Nanobody side chain swaps against a DUF7673 domain-containing protein

The target is a DUF7673 domain-containing protein from Pseudomonadota: MNESTRTDQVASLEKLLRIATQSDTGQARVIATVLASCYNGYRFKVDLTDLRLLDTDLLEHVINVLRLDHSPVQEVHRYFKNGGQIWEQMIKDWGLEKPRRARD

The starting nanobody, numbered sequentially rather than by an antibody scheme, is: EVQLVESGGGLVQPGGSLRLSCAASDYTLWFYQMGWYRQAPGKGREFVAAIKNDGSTNYADSVKGRFTISRDNSKNTVYLQMNSLRAEDTAVYYCAAEGLLVDSPTYWGQGTQVTVSS

Predicted starting complex, target first:
Amino acid sequence: MNESTRTDQVASLEKLLRIATQSDTGQARVIATVLASCYNGYRFKVDLTDLRLLDTDLLEHVINVLRLDHSPVQEVHRYFKNGGQIWEQMIKDWGLEKPRRARD
Amino acid sequence: EVQLVESGGGLVQPGGSLRLSCAASDYTLWFYQMGWYRQAPGKGREFVAAIKNDGSTNYADSVKGRFTISRDNSKNTVYLQMNSLRAEDTAVYYCAAEGLLVDSPTYWGQGTQVTVSS
Repeated sequence: MNESTRTDQVASLEKLLRIATQSDTGQARVIATVLASCYNGYRFKVDLTDLRLLDTDLLEHVINVLRLDHSPVQEVHRYFKNGGQIWEQMIKDWGLEKPRRARD
Repeated sequence: EVQLVESGGGLVQPGGSLRLSCAASDYTLWFYQMGWYRQAPGKGREFVAAIKNDGSTNYADSVKGRFTISRDNSKNTVYLQMNSLRAEDTAVYYCAAEGLLVDSPTYWGQGTQVTVSS
């Protein structure tokens, strides 16, 4: 199987970012957790079993982003105009700073 | 490739109204900014209005209070409601979109003619 190009990997990153910021689905939430973890792995973790919720085509895009970020030339948010602001707004909108299930 | 398709132009009398639409085709990209420019015969292209993905808007002084820009992010579509049209608003109106990637070009539509004439 041929590996994707960096151009294809950046296109996957952009598509996933659009879904995570413009959709209100369980798949969009999973995508948001993946993107947040790529952005700051100290602040955000991803449950790999949540990837089972993704349609095959979305999973392939996630894999492309992981390939991009495996040998990064820059942080994922630096590909985008106001990228830091976009990521922090996505994090806020999904409530990702707190555990997914927060109960005292 | 991203393609922008304008619609809604036409011939209208002074004081009339038109609503322009511009939809992106071929892509589901999230644009950082979409907007409108216009070019009258023999003149350069001038800014009319823009709207960012956060909903903030900017207008040329010549159209403030008469034109309203809006967008529907679910359809990658931007609208320009043009009221109180004047003869000097006659121009080809071009849709413009700026991609979210830092190195993306500005994308332009082919234009739609607006003619304000008695």

All structures and outcomes here are computed predictions, and none comes from an experiment.

Design 1. Y27Q/L100I/L101Q in the nanobody ranks far lower than the start, which remains the working design. In CDR3, L100 originally rests on target F80 and shares a backbone hydrogen bond with target K81, while L101 lies against target V10, E14, Y79 and F80. Y27, in CDR1, has no consistent contact. The variant cannot be placed reliably, and no single swap can be blamed.

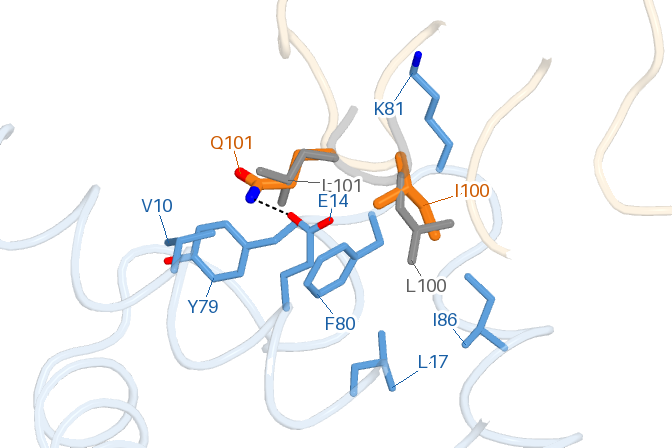
L101Q and L100I near target V10, E14, Y79, F80 and K81, with old side chains gray, new ones orange and target residues blue. Only one of the repeated predictions is pictured each time, with dashes for its possible hydrogen bonds; the text counts only contacts that most of the models share.

Design 2. L29T/L101F is a much poorer predicted binder. L29 in CDR1 only grazes target R18, whereas L101 occupies a largely hydrophobic patch. Phenylalanine may be too bulky there, but with two swaps and no dependable pose, that is a guess.

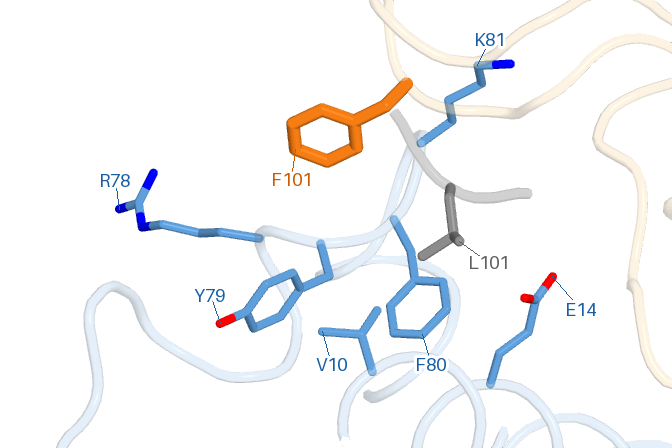
L101F overlaid on the working design's pose, beside target V10, E14, Y79 and F80.

Design 3. With T28N/L100D, the modelled interaction gets much weaker. T28 in CDR1 normally hydrogen bonds to target R18 through the backbone, and L100 covers target F80. No convincing complex forms, possibly because a carboxylate is costly to bury against an aromatic ring.

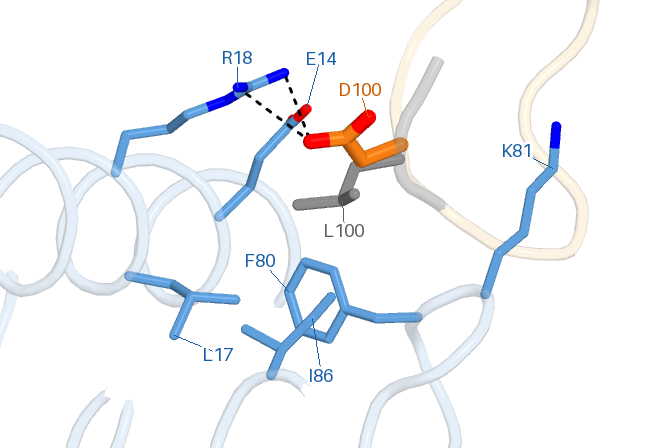
L100D among target E14, L17, F80, K81 and I86.

Design 4. G99D/L101I ranks far lower, and its placement is uncertain. G99 in CDR3 ordinarily makes a backbone hydrogen bond to target K81. Adding a side chain there could crowd the loop, while isoleucine, which branches closer to the backbone, could fit the L101 site less well.

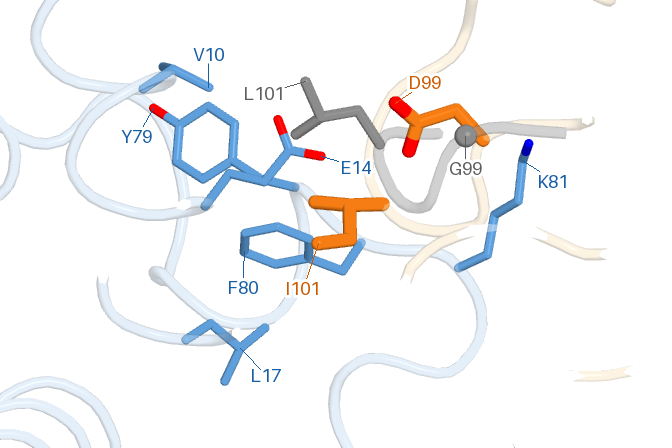
L101I and G99D superimposed on the working design's pose, with target V10, E14, F80 and K81.

Design 5. S104K alone gives a much poorer predicted binder. S104 in CDR3 merely brushes target K81, yet the variant has no reliable pose. A plausible reason is that the new lysine repels target K81, around which much of CDR3 is arranged.

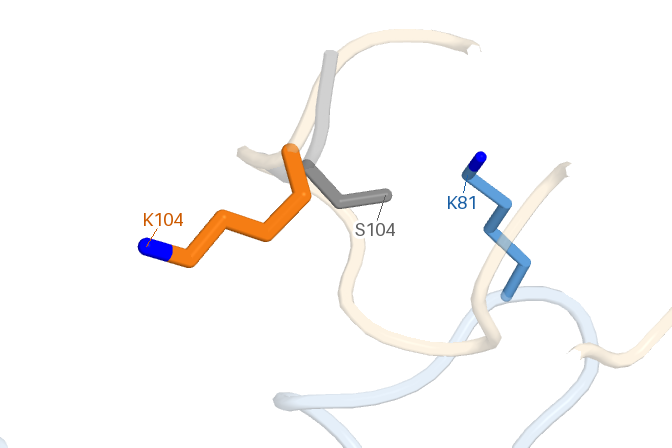
S104K next to target K81.

Design 6. T28R makes the modelled interaction much weaker. Threonine's backbone hydrogen bond puts this position close to target R18, so arginine probably brings two positive charges together. The model offers no trustworthy geometry to confirm it.

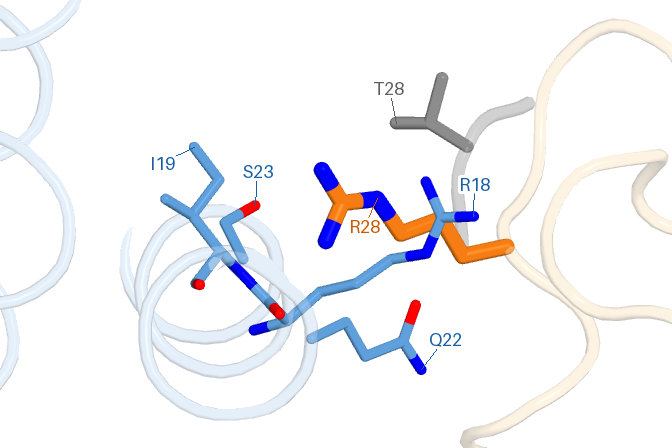
T28R laid onto the working design's pose, near target R18 and Q22.

Design 7. T28I/L29I/W30L ranks far lower. All three positions sit near target R18, and the W30 ring also lies against target T21 and Q22 on the same helix. Losing that broad surface may be why the complex no longer settles, although the other swaps could contribute.

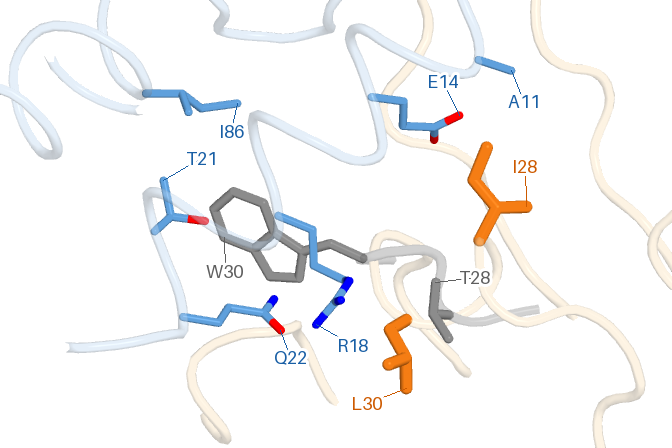
W30L and T28I beside target E14, R18, T21 and Q22.

Design 8. Y32S/L101T is a much poorer predicted binder, with no clear pose. Y32 in CDR1 normally leans on target K81 and N82 and hydrogen bonds to the latter. Serine is probably too short to do the same, and threonine offers less nonpolar surface than L101.

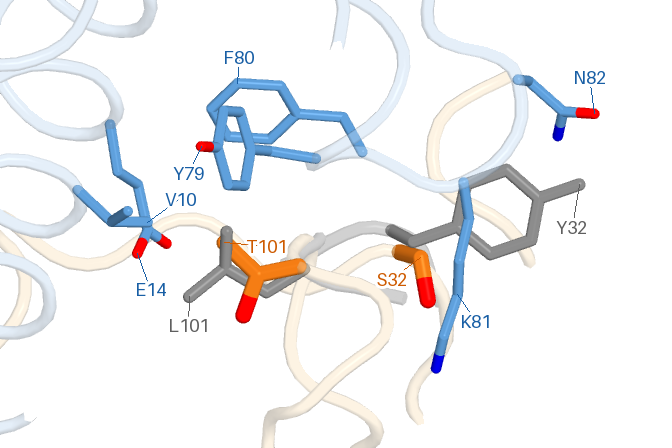
L101T and Y32S with target V10, Y79, F80, K81 and N82.

Design 9. Y27Q/L29D/L101Q ranks higher and becomes the working design. Q101 gives up target Y79 but stays against V10 and F80, adding a hydrogen bond to target E14 and a backbone one to target K81. Binder L100 now reaches target E14 too. Neither Q27 nor D29 holds a lasting contact. Design 1 shares both glutamine swaps, so the difference lies in adding D29, keeping L100, or both. An acidic residue near target R18 might help at a distance, but the contacts do not settle this.

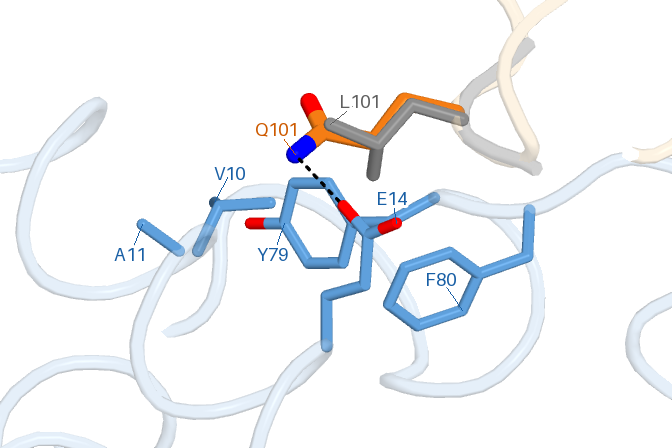
L101Q beside target V10, E14, Y79 and F80.

Design 10. With L100F/Q101L, the modelled interaction gets stronger, and both swaps join the working design. L101 recovers the full patch of target V10, E14, Y79 and F80, suggesting that nonpolar packing can make up for glutamine's hydrogen bonds. F100 keeps the backbone bond to target K81 and contact with target I86, but leaves target E14 and F80. CDR1 shifts as well: D26 gains a salt bridge to target R18, T28 loses its bond to that arginine, and W30 leaves target T21. The gain cannot be assigned to either swap alone.

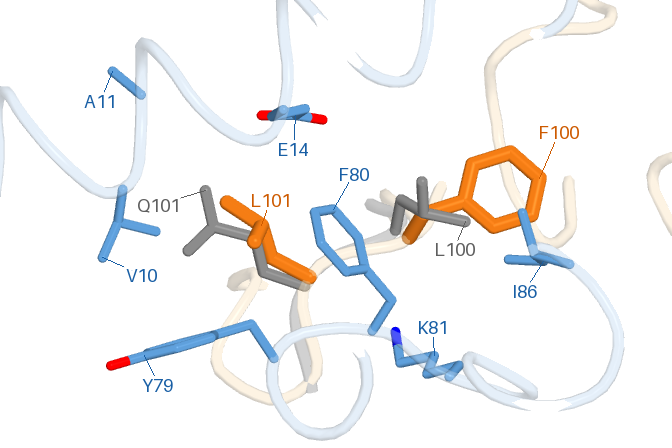
Q101L and L100F among target V10, E14, Y79, F80 and I86.

Design 11. D26S/G99D ranks far lower than this working design. Serine gives up the salt bridge to target R18. D99 preserves the backbone bond to target K81 but puts its negative charge near target E14. Both changes look electrostatically unfavorable, and new packing and hydrogen bonding between binder Y32 and target N82 do not compensate.

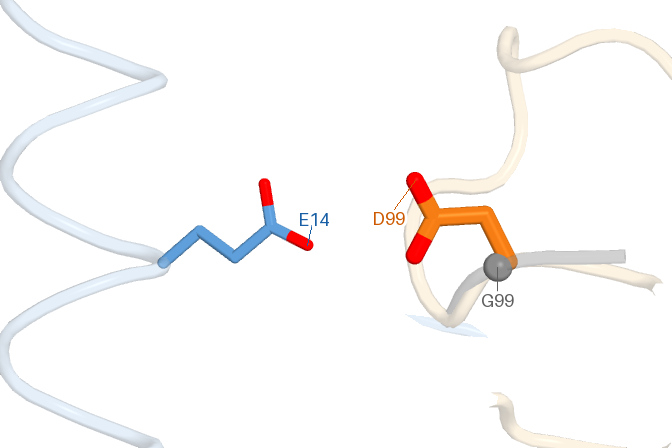
G99D next to target E14.

Design 12. F100L/L101I/V102L is a poorer predicted binder. L100 regains target F80, but I101 loses target V10 and Y79. Further along CDR3, L102 retains valine's backbone hydrogen bond to target Y79 while slipping off target F80. All three positions stay hydrophobic, so side chain shape seems to matter here.

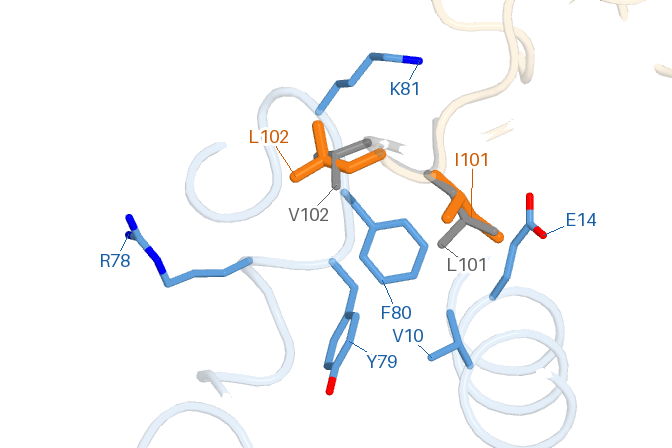
L101I and V102L with target V10, E14, Y79, F80 and K81.

Design 13. W30L on its own leaves the modelled interaction much weaker. In the working design, W30 hydrogen bonds to target E14 and spreads across target E14, L17, R18 and Q22. Leucine reaches only Q22, and the bridge from binder D26 to target R18 also disappears. The indole's wide face and NH donor, both absent in leucine, appear to hold CDR1 against the helix.

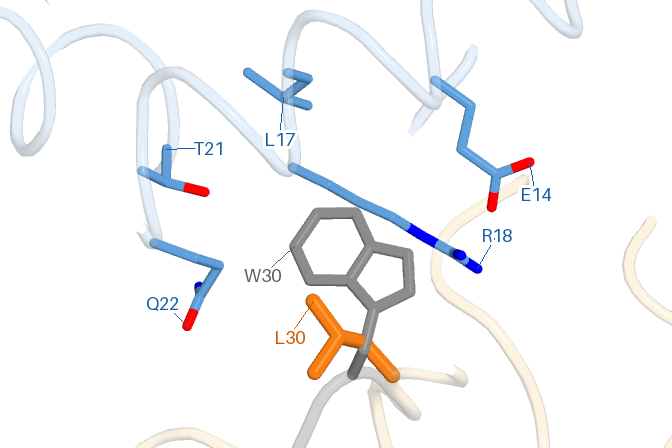
W30L beside target E14, L17, R18 and Q22.

Design 14. Y32W/E98Y ranks far lower. Both original residues engage target K81, Y32 by packing and E98, in CDR3, through a salt bridge. The variant finds no dependable placement, perhaps because it removes the lysine's charge partner while crowding it with larger rings.

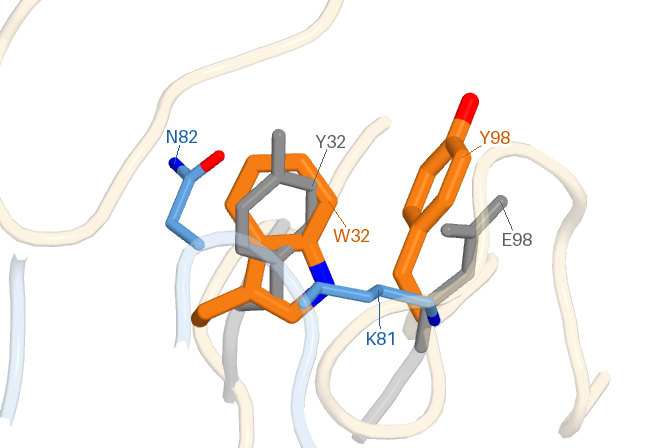
Y32W and E98Y overlaid on the working design's pose, by target K81 and N82.

Design 15. F100I is a better predicted binder and becomes the working design. Isoleucine trades contact with target I86 for packing against target E14 and F80, and the backbone bond to target K81 persists. A compact aliphatic side chain seems to fit here better than a ring. I100 also appears in design 1, so that result probably depends on the surrounding sequence.

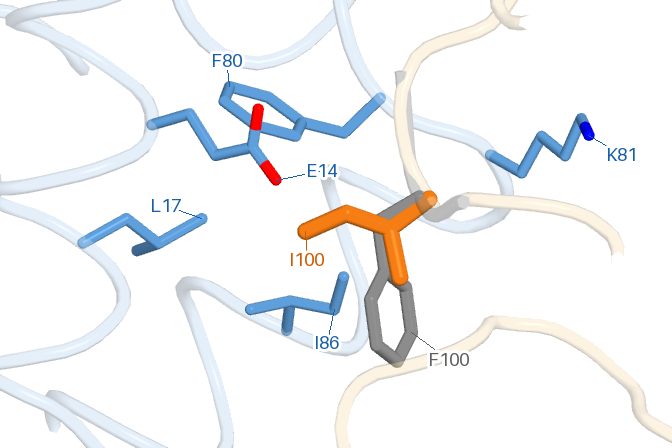
F100I among target E14, F80, K81 and I86.

Design 16. After E98D/L101Y/V102A, the modelled interaction is much weaker, and no clear pose emerges. Aspartate shortens the reach toward target K81, tyrosine may overfill leucine's site, and alanine probably cannot match valine's coverage of target Y79, F80 and K81. Any of these could be responsible.

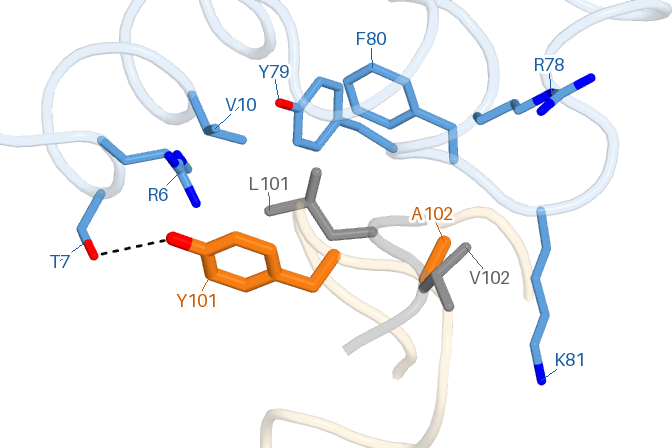
L101Y and V102A near target V10, Y79, F80 and K81.

Design 17. D26R/Q27Y/I100V ranks far lower. R26 loses the salt bridge to target R18, and Y27 loses the hydrogen bonds that Q27 by now makes to target R18 and Q22. Binder W30 also drops its hydrogen bond to target E14. Since V100 keeps the same partners as isoleucine, the CDR1 swaps are the likelier cause.

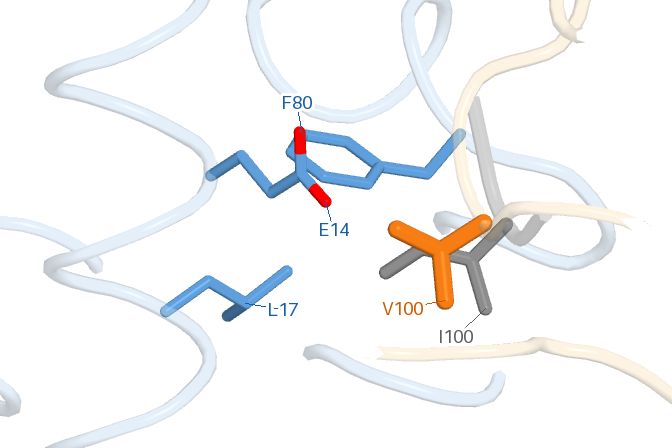
I100V beside target E14, L17 and F80.

Design 18. D26Y/Y32F/G99L yields a much poorer predicted binder, whose position on the target is uncertain. It removes the acid that pairs with target R18, takes the hydroxyl off the ring beside target K81, and adds bulk where glycine's backbone meets that lysine. The effects cannot be separated.

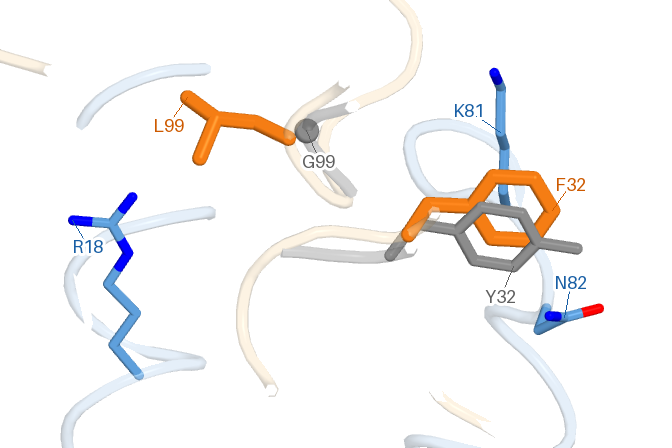
Y32F and G99L with target R18, K81 and N82.

Design 19. E98Y by itself ranks far lower. Neutral tyrosine cannot replace glutamate's salt bridge to target K81, and no reliable complex is predicted. This points to the charge pair as important, and the swap could be enough to explain design 14.

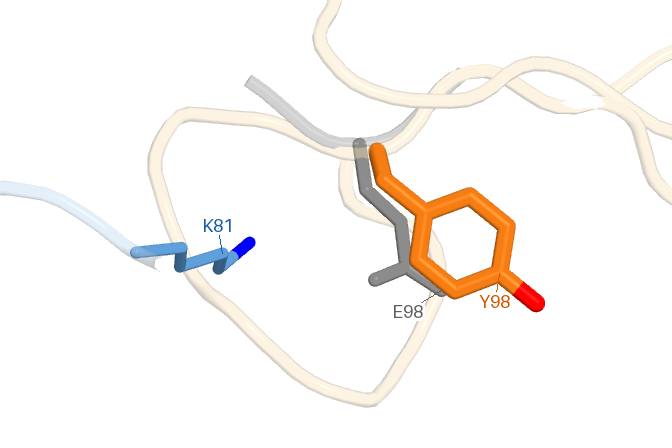
E98Y superimposed on the working design's pose, next to target K81.

The best overall is design 15, which carries Y27Q/L29D/L100I relative to the start. It ranks far higher than the starting nanobody, and its predicted interface is moderately confident.

Its sequence is: EVQLVESGGGLVQPGGSLRLSCAASDQTDWFYQMGWYRQAPGKGREFVAAIKNDGSTNYADSVKGRFTISRDNSKNTVYLQMNSLRAEDTAVYYCAAEGILVDSPTYWGQGTQVTVSS

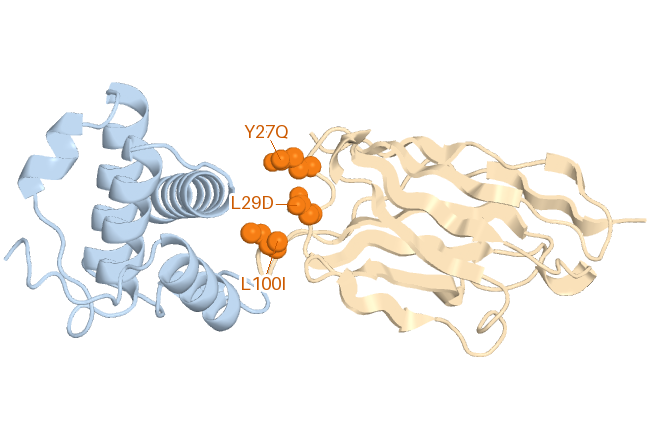
The final complex, with the target pale blue, the binder pale orange and the Y27Q, L29D and L100I side chains as orange spheres.

The predictions favor a CDR3 that hydrogen bonds through its backbone to target Y79 and K81 and covers the surface around target V10, E14, Y79 and F80 with medium-sized aliphatic side chains. I100, L101 and V102 make the best combination tried, though Q101 works in one setting. Target K81 is best served by an acidic partner, binder E98, with Y32 alongside.

In CDR1, they favor W30 across the target helix from E14 to Q22, an acidic D26 facing target R18, and a polar Q27 that can hydrogen bond to target R18 and Q22. Binder D29 is carried along without a clear contact role.

Single swaps argue most directly against shrinking W30, replacing the acid at 98 with a neutral ring, or adding positive charge at binder positions 28 and 104. Side chains at 99 and aromatic rings at 101 also look unfavorable, though they appear only in combination with other swaps.